The binder covers a patch on a bacterial DUF3820 family protein where a loop, carrying a lysine, an arginine and exposed backbone, lies beside the aromatic side chains of a helix. The binder is an antibody Fv, with residues numbered sequentially along each chain. All structures and effects described here are model predictions, untested by experiment.

Target: MNPELIRDAINQVMPFGKYAGRRLFHLPEPYLVWFYQQGFPAGKLGEQLALMYEIKLNGLERVVAPLLDAD

Starting design: VH: EVQLVQSGAEVKKPGSSVKVSCKASGGSISDGDLSWVRQAPGQGLEWMGGIDSLDGTINYAQKFQGRVTITADESTSTAYMELSSLRSEDTAVYYCARGSDNPFDADLASWGQGTLVTVSS VL: NFMLTQPHSVSESPGKTVTISCTRSSGSIRYNGIYWYQQRPGSAPTTVIYRNTNRASGVPDRFSGSIDSSSNSASLTISGLKTEDEADYYCQSYDSSLSAAVFGGGTKLTVL

In silico complex, binder last:
Amino acid sequence: MNPELIRDAINQVMPFGKYAGRRLFHLPEPYLVWFYQQGFPAGKLGEQLALMYEIKLNGLERVVAPLLDAD
Amino acid sequence: EVQLVQSGAEVKKPGSSVKVSCKASGGSISDGDLSWVRQAPGQGLEWMGGIDSLDGTINYAQKFQGRVTITADESTSTAYMELSSLRSEDTAVYYCARGSDNPFDADLASWGQGTLVTVSS
Amino acid sequence: NFMLTQPHSVSESPGKTVTISCTRSSGSIRYNGIYWYQQRPGSAPTTVIYRNTNRASGVPDRFSGSIDSSSNSASLTISGLKTEDEADYYCQSYDSSLSAAVFGGGTKLTVL
Repeated sequence: MNPELIRDAINQVMPFGKYAGRRLFHLPEPYLVWFYQQGFPAGKLGEQLALMYEIKLNGLERVVAPLLDAD
Repeated sequence: EVQLVQSGAEVKKPGSSVKVSCKASGGSISDGDLSWVRQAPGQGLEWMGGIDSLDGTINYAQKFQGRVTITADESTSTAYMELSSLRSEDTAVYYCARGSDNPFDADLASWGQGTLVTVSS
Repeated sequence: NFMLTQPHSVSESPGKTVTISCTRSSGSIRYNGIYWYQQRPGSAPTTVIYRNTNRASGVPDRFSGSIDSSSNSASLTISGLKTEDEADYYCQSYDSSLSAAVFGGGTKLTVL
């Protein structure tokens, strides 16, 4: 897995919806599951959401957390 | 569509506590966000706190932090709000509301009928 | 943290059009969905608009919602005003940092 792609995804700010303004790393797992079931958005954001879904599915939050930007 | 039925009106003395119940039928109390919202006579809607159905957190408005406790019992599909150290300015109608079951929404789609709590000496 | 600001009251004649504004104090109005509620005296609120622009079931099409990024506001527009539209109207959004619903102060619509 490319570390730069992971860093970009987890630090991406959600641009819409209930959790807009949160970094994707902080989205609730059931919210990501809902996207998986309905289909992720097209484009870069959709790819980043899918990556965050895979990170949570595989229990990798603690492994990737050091890549979070400072607030 | 879920229907929410609240417990009956209460008259309370200052310094006491009140616990209002909210029972869901036609759906589960936990299938959407739960909120408690109050409305003093002639005033607007004031969110007191709630349960985010997706992240499971219980959150309170800062104004009520330390005085309000929100719980839910899934086996009875009933939520509760307890407000302690009552004052006359706590006289209001207290609503429970449940958000839609669409995770994308952060709404209050279904409302209980309201419970009048009157705080008087 | 953000606030939603509504005018305290608006009034207009039957058959006319009224617009009720809802301005977000910080962060983009586009971030979190905007919901509109109608509350008639003695009743619980009911949904009129969900997710900025969508009418709830049973709501007449003379009710419409919109958002405007340049003014950072949402609007509820009621055309062809009827006396039964006289009510209090609230906008609502969600502060994801606090996991908290945010209500506007409410607008009393008088139909004269």

At the start, heavy Asp33 and Asp52 form salt bridges with target Lys18, and heavy Asp55 pairs with target Arg22. Heavy Pro103 and Phe104 lie against the aromatic surface around target Trp34, while the light chain hydrogen-bonds to the loop's backbone. Each step modifies the parent sequence, meaning the best design so far.

The first step combines heavy Asp33Arg and Pro103Ala, and is predicted to weaken binding greatly. No reliable bound arrangement emerges, so the new contacts are unknown. Arginine would put a positive charge beside target Lys18, and alanine would offer target Trp34 less surface than proline does, but their effects cannot be separated.

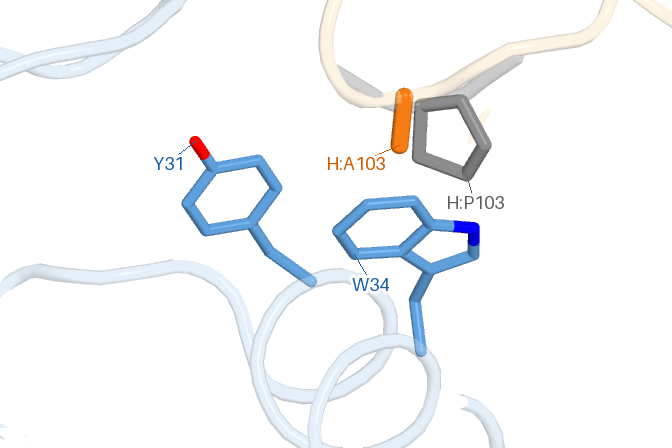
Heavy Pro103Ala is overlaid on the parent's pose near target Tyr31 and Trp34, with the old side chain gray, the new one orange and target residues blue. These views use one predicted model apiece and draw its polar contacts as dashes; only those that persist from model to model count as bonds in the text.

Heavy Asp33Trp is expected to be a much weaker binder. Again the complex cannot be placed with confidence. The likely cause is that a bulky, neutral ring in CDR-H1 cannot replace the carboxylate that paired with target Lys18.

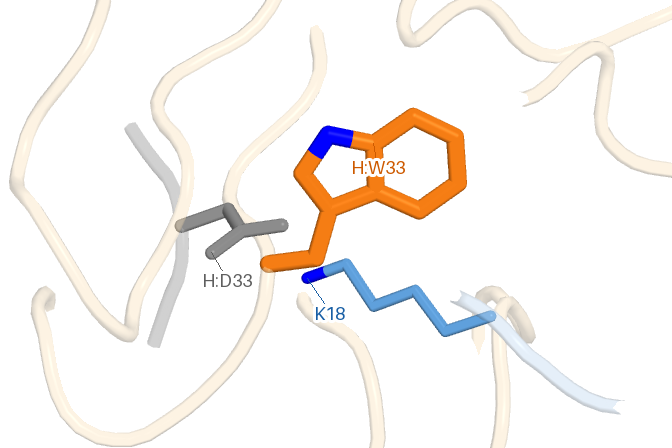
Heavy Asp33Trp is shown with target Lys18.

Heavy Asp55Glu is predicted to strengthen binding, and it enters the parent sequence. Like the aspartate, this CDR-H2 glutamate forms a salt bridge with target Arg22 and rests against target Pro28. The partners are unchanged, so the gain may come from the extra methylene letting the charges meet more comfortably.

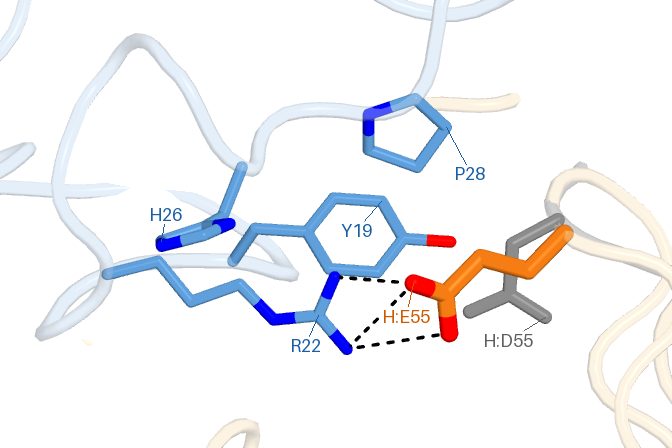
Heavy Asp55Glu appears among target Tyr19, Arg22, His26 and Pro28.

In CDR-H3, heavy Pro103His is expected to hurt, and is set aside. The parent's proline touches target Tyr31 and Trp34, whereas histidine keeps only Trp34. Heavy Phe104 also loses contact with target Gly17, and hydrogen bonds are both gained and lost elsewhere. A polar ring seems to fit this aromatic surface less well than compact proline.

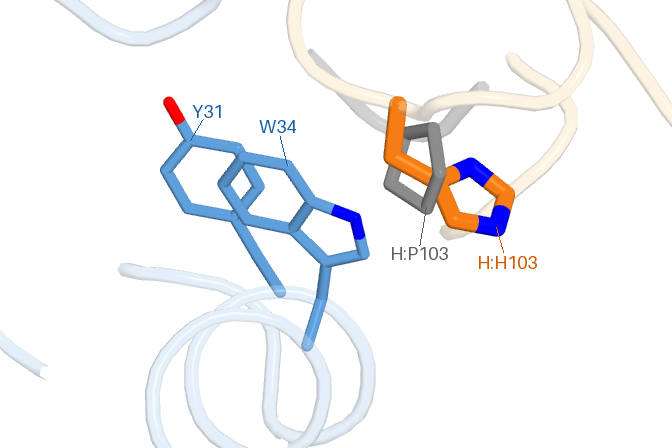
Heavy Pro103His is drawn beside target Tyr31 and Trp34.

At the same position, heavy Pro103Tyr is predicted to weaken binding, so proline stays. Tyrosine preserves the packing against target Tyr31 and Trp34, but light Tyr31 and Asn32 lose their hydrogen bonds to target Gly17, and light Tyr31 leaves target Ala20. The larger ring may shift the antibody enough to loosen the light chain's hold.

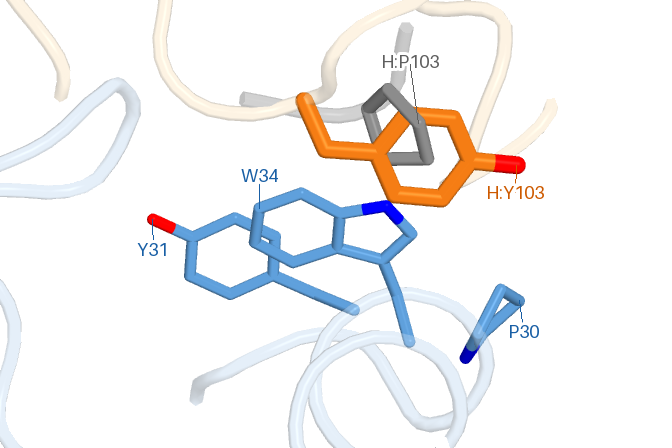
Heavy Pro103Tyr is shown with target Pro30, Tyr31 and Trp34.

Light Asn32Gln is expected to make little difference, and the parent sequence stands. In CDR-L1, asparagine hydrogen-bonds to the backbone of target Gly17, Lys18 and Ala20, while the longer glutamine reaches only Ala20. The contacts do not explain why that loss is tolerated.

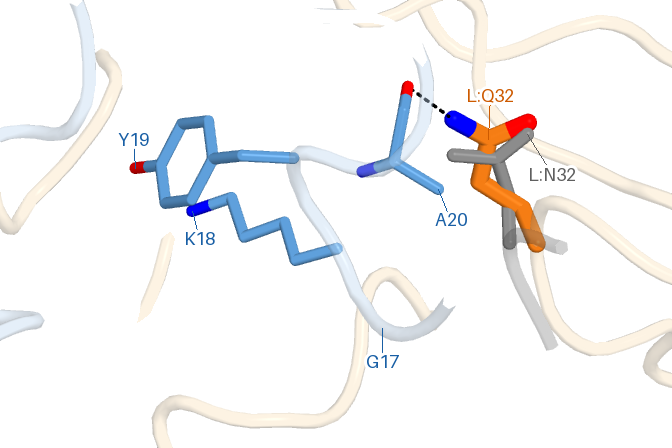
Light Asn32Gln appears alongside target Gly17 through Ala20.

Light Tyr94Asp is expected to be a weaker binder and is not kept. The CDR-L3 tyrosine lies against target Lys18, which the short aspartate hardly reaches. Amid other rearrangements, heavy Ala106 and light Asn32 also lose their contacts with that lysine. An acid near a lysine sounds attractive, but this position appears better used for packing.

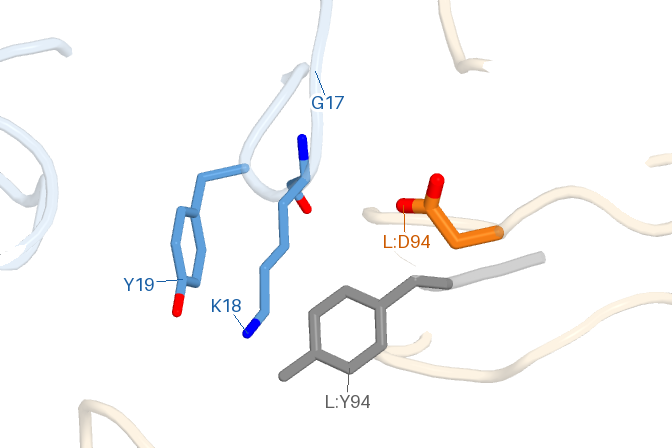
Light Tyr94Asp is drawn with target Gly17, Lys18 and Tyr19.

Heavy Ser53Pro is expected to help, and is carried forward. Neither residue makes a lasting contact with the target, and neighbouring heavy Leu54 loses its packing against target Tyr31, so contacts do not account for the gain. Proline restricts the backbone and might steady the loop that presents heavy Asp52 and Glu55.

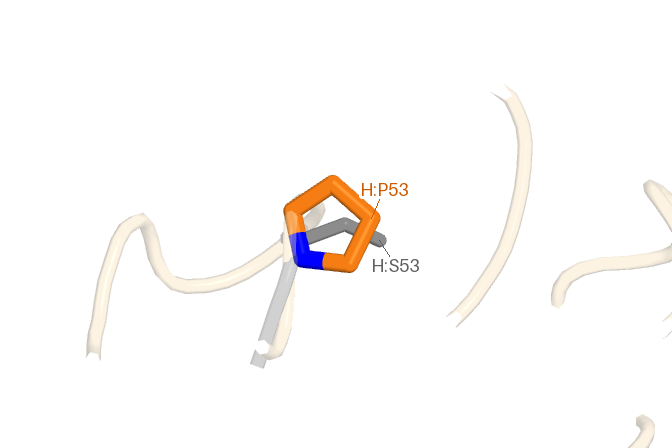
Heavy Ser53Pro is shown with no target residue near enough to draw.

Light Tyr31Arg is predicted to weaken binding, leaving the parent sequence as it is. The main-chain hydrogen bond with target Gly17 survives, but the ring's packing against target Pro15, Ala20 and Gly21 disappears. Heavy-chain contacts shift too, with some gained and others lost, including that between heavy Phe104 and target Phe16. Lost packing may contribute, as may placing a positive charge directly beside light Arg30.

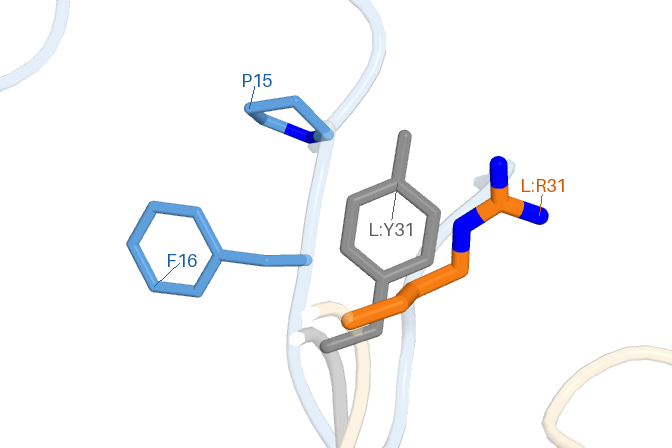
Light Tyr31Arg appears near target Pro15 and Phe16, with the old binder overlaid on the new pose.

The next step pairs light Arg30Gly with light Tyr31Arg; this variant is expected to be a stronger binder and becomes the parent sequence. Light Arg30 only grazed target Pro15 and Phe16, and glycine makes no persistent contact. Light Arg31 again keeps just the backbone bond to target Gly17. Since Tyr31Arg alone is unfavorable, glycine makes the difference in this setting, perhaps by relieving repulsion between adjacent arginines or by freeing the backbone. Whether it would help beside the original tyrosine is unknown.

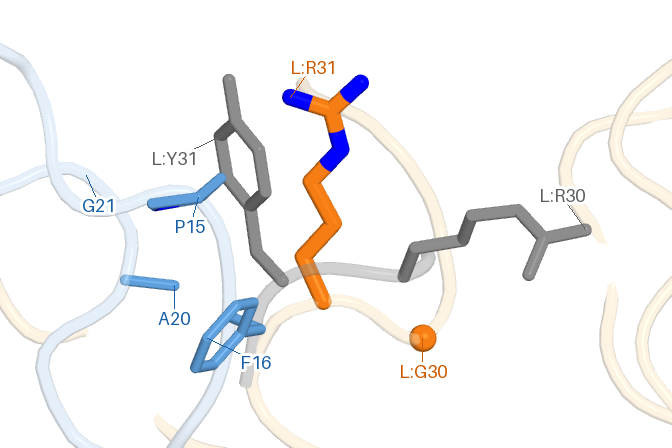
Light Arg30Gly and Tyr31Arg are shown with target Pro15, Phe16, Ala20 and Gly21.

Together, heavy Pro103His and Phe104Tyr are expected to hurt badly, and neither is adopted. Histidine again touches target Trp34 but gives up target Tyr31. The new tyrosine adds a hydrogen bond to the backbone of target Gly17 but lacks phenylalanine's contact with target Phe16. Thinner aromatic packing is a plausible cause, although this step alone cannot divide the cost between the mutations.

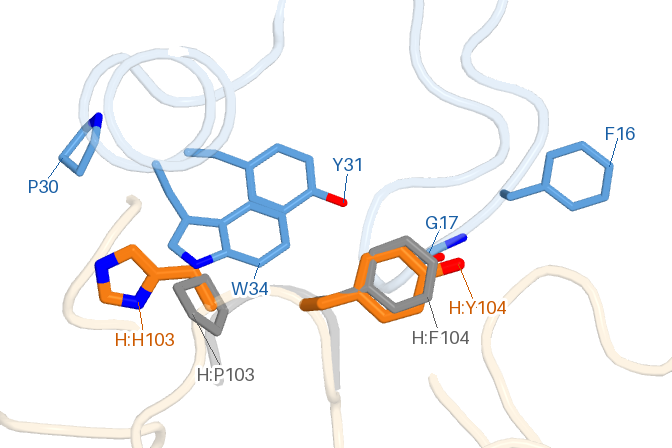
Heavy Pro103His and Phe104Tyr are drawn with target Phe16, Gly17, Pro30, Tyr31 and Trp34.

Heavy Asp33Tyr with light Tyr94Ile is predicted to weaken binding sharply, and the pair is dropped. Isoleucine still lies against target Lys18, but heavy Tyr33 trades the salt bridge for a glancing touch, and heavy Ala106 loses the lysine altogether. The missing charge is the likelier problem, given heavy Asp33Trp, though a cost from isoleucine cannot be excluded.

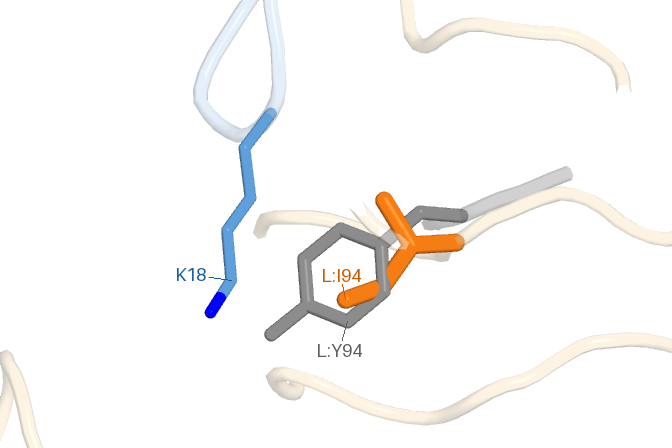
Light Tyr94Ile is shown beside target Lys18.

On its own, heavy Phe104Tyr is predicted to leave binding about the same, so phenylalanine remains. Tyrosine retains the packing against target Phe16, Gly17 and Trp34 and the main-chain bond with target Lys18. Its added hydrogen bond to target Gly17 brings no evident benefit, perhaps because a hydroxyl must shed water to enter an interface. The earlier double mutation's penalty therefore seems to come from heavy His103 or from the combination.

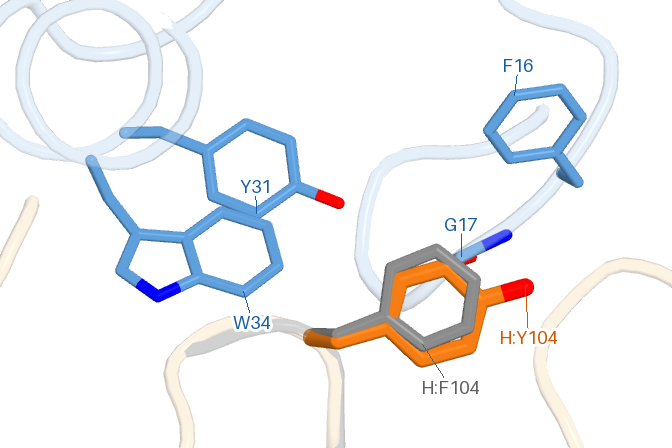
Heavy Phe104Tyr appears among target Phe16, Gly17, Tyr31 and Trp34.

Heavy Asp52Ser is expected to be roughly neutral and is not taken up. Serine gives up the salt bridge to target Lys18 and the hydrogen bond to target Tyr19, which it now only brushes, while heavy Leu54 gains contact with target Pro30. Possibly heavy Asp33 satisfies the lysine's charge well enough alone.

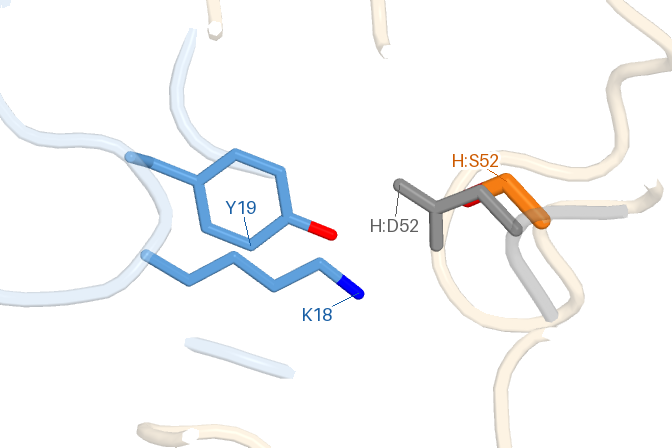
Heavy Asp52Ser is drawn with target Lys18 and Tyr19.

Combining light Asn32Ser and Ser96Met is expected to give a weaker binder, so the parent sequence holds. Light Ser32 loses asparagine's hydrogen bonds to the target backbone. Methionine lies against target Tyr19, Gly21 and Arg22, but the bonds from light Ser96 to target Ala20 and Arg22 vanish, as does that from light Ser99 to target Arg22. Added nonpolar contact apparently fails to repay the polar losses, though neither mutation is isolated.

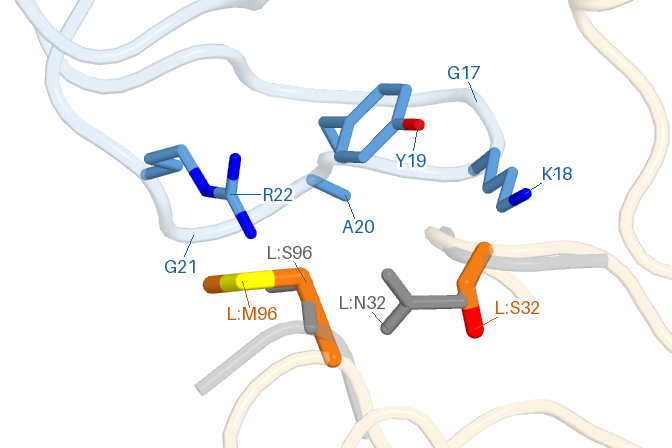
Light Asn32Ser and Ser96Met are shown along target Gly17 through Arg22.

The best design overall carries heavy Ser53Pro and Asp55Glu with light Arg30Gly and Tyr31Arg, and is expected to be a much stronger binder than the start.

Final design: VH: EVQLVQSGAEVKKPGSSVKVSCKASGGSISDGDLSWVRQAPGQGLEWMGGIDPLEGTINYAQKFQGRVTITADESTSTAYMELSSLRSEDTAVYYCARGSDNPFDADLASWGQGTLVTVSS VL: NFMLTQPHSVSESPGKTVTISCTRSSGSIGRNGIYWYQQRPGSAPTTVIYRNTNRASGVPDRFSGSIDSSSNSASLTISGLKTEDEADYYCQSYDSSLSAAVFGGGTKLTVL

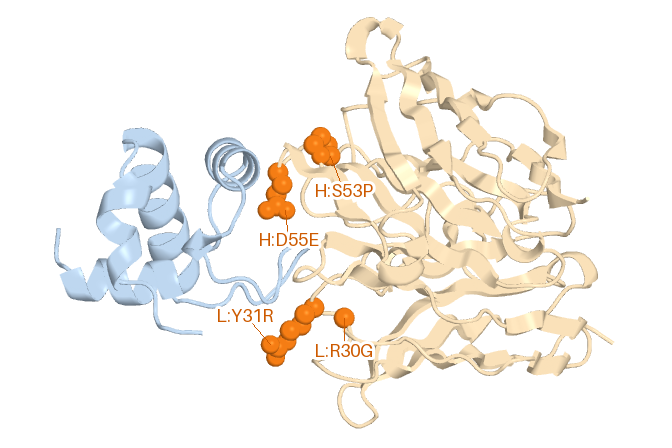
The whole final complex shows the target in pale blue and the binder in pale orange, with side chains that differ from the start as orange spheres.

The predictions favor a binder that meets the target loop's positive charges with well-placed acids: aspartate at heavy 33 for target Lys18, and glutamate at heavy 55 for target Arg22. The acid at heavy 52 appears more dispensable. For packing, they favor tyrosine at light 94 against the lysine, and proline at heavy 103 with phenylalanine or tyrosine at heavy 104 against the target's aromatic patch. Small polar residues at light 32, 96 and 99 supply hydrogen bonds along the loop, with glutamine tolerated at light 32. Just outside the contacts, proline is preferred at heavy 53, as is glycine at light 30 when paired with arginine at light 31. The choices to avoid are bulky replacements for heavy Asp33, aromatic rings at heavy 103, a short acid at light 94, and arginines at both light 30 and 31.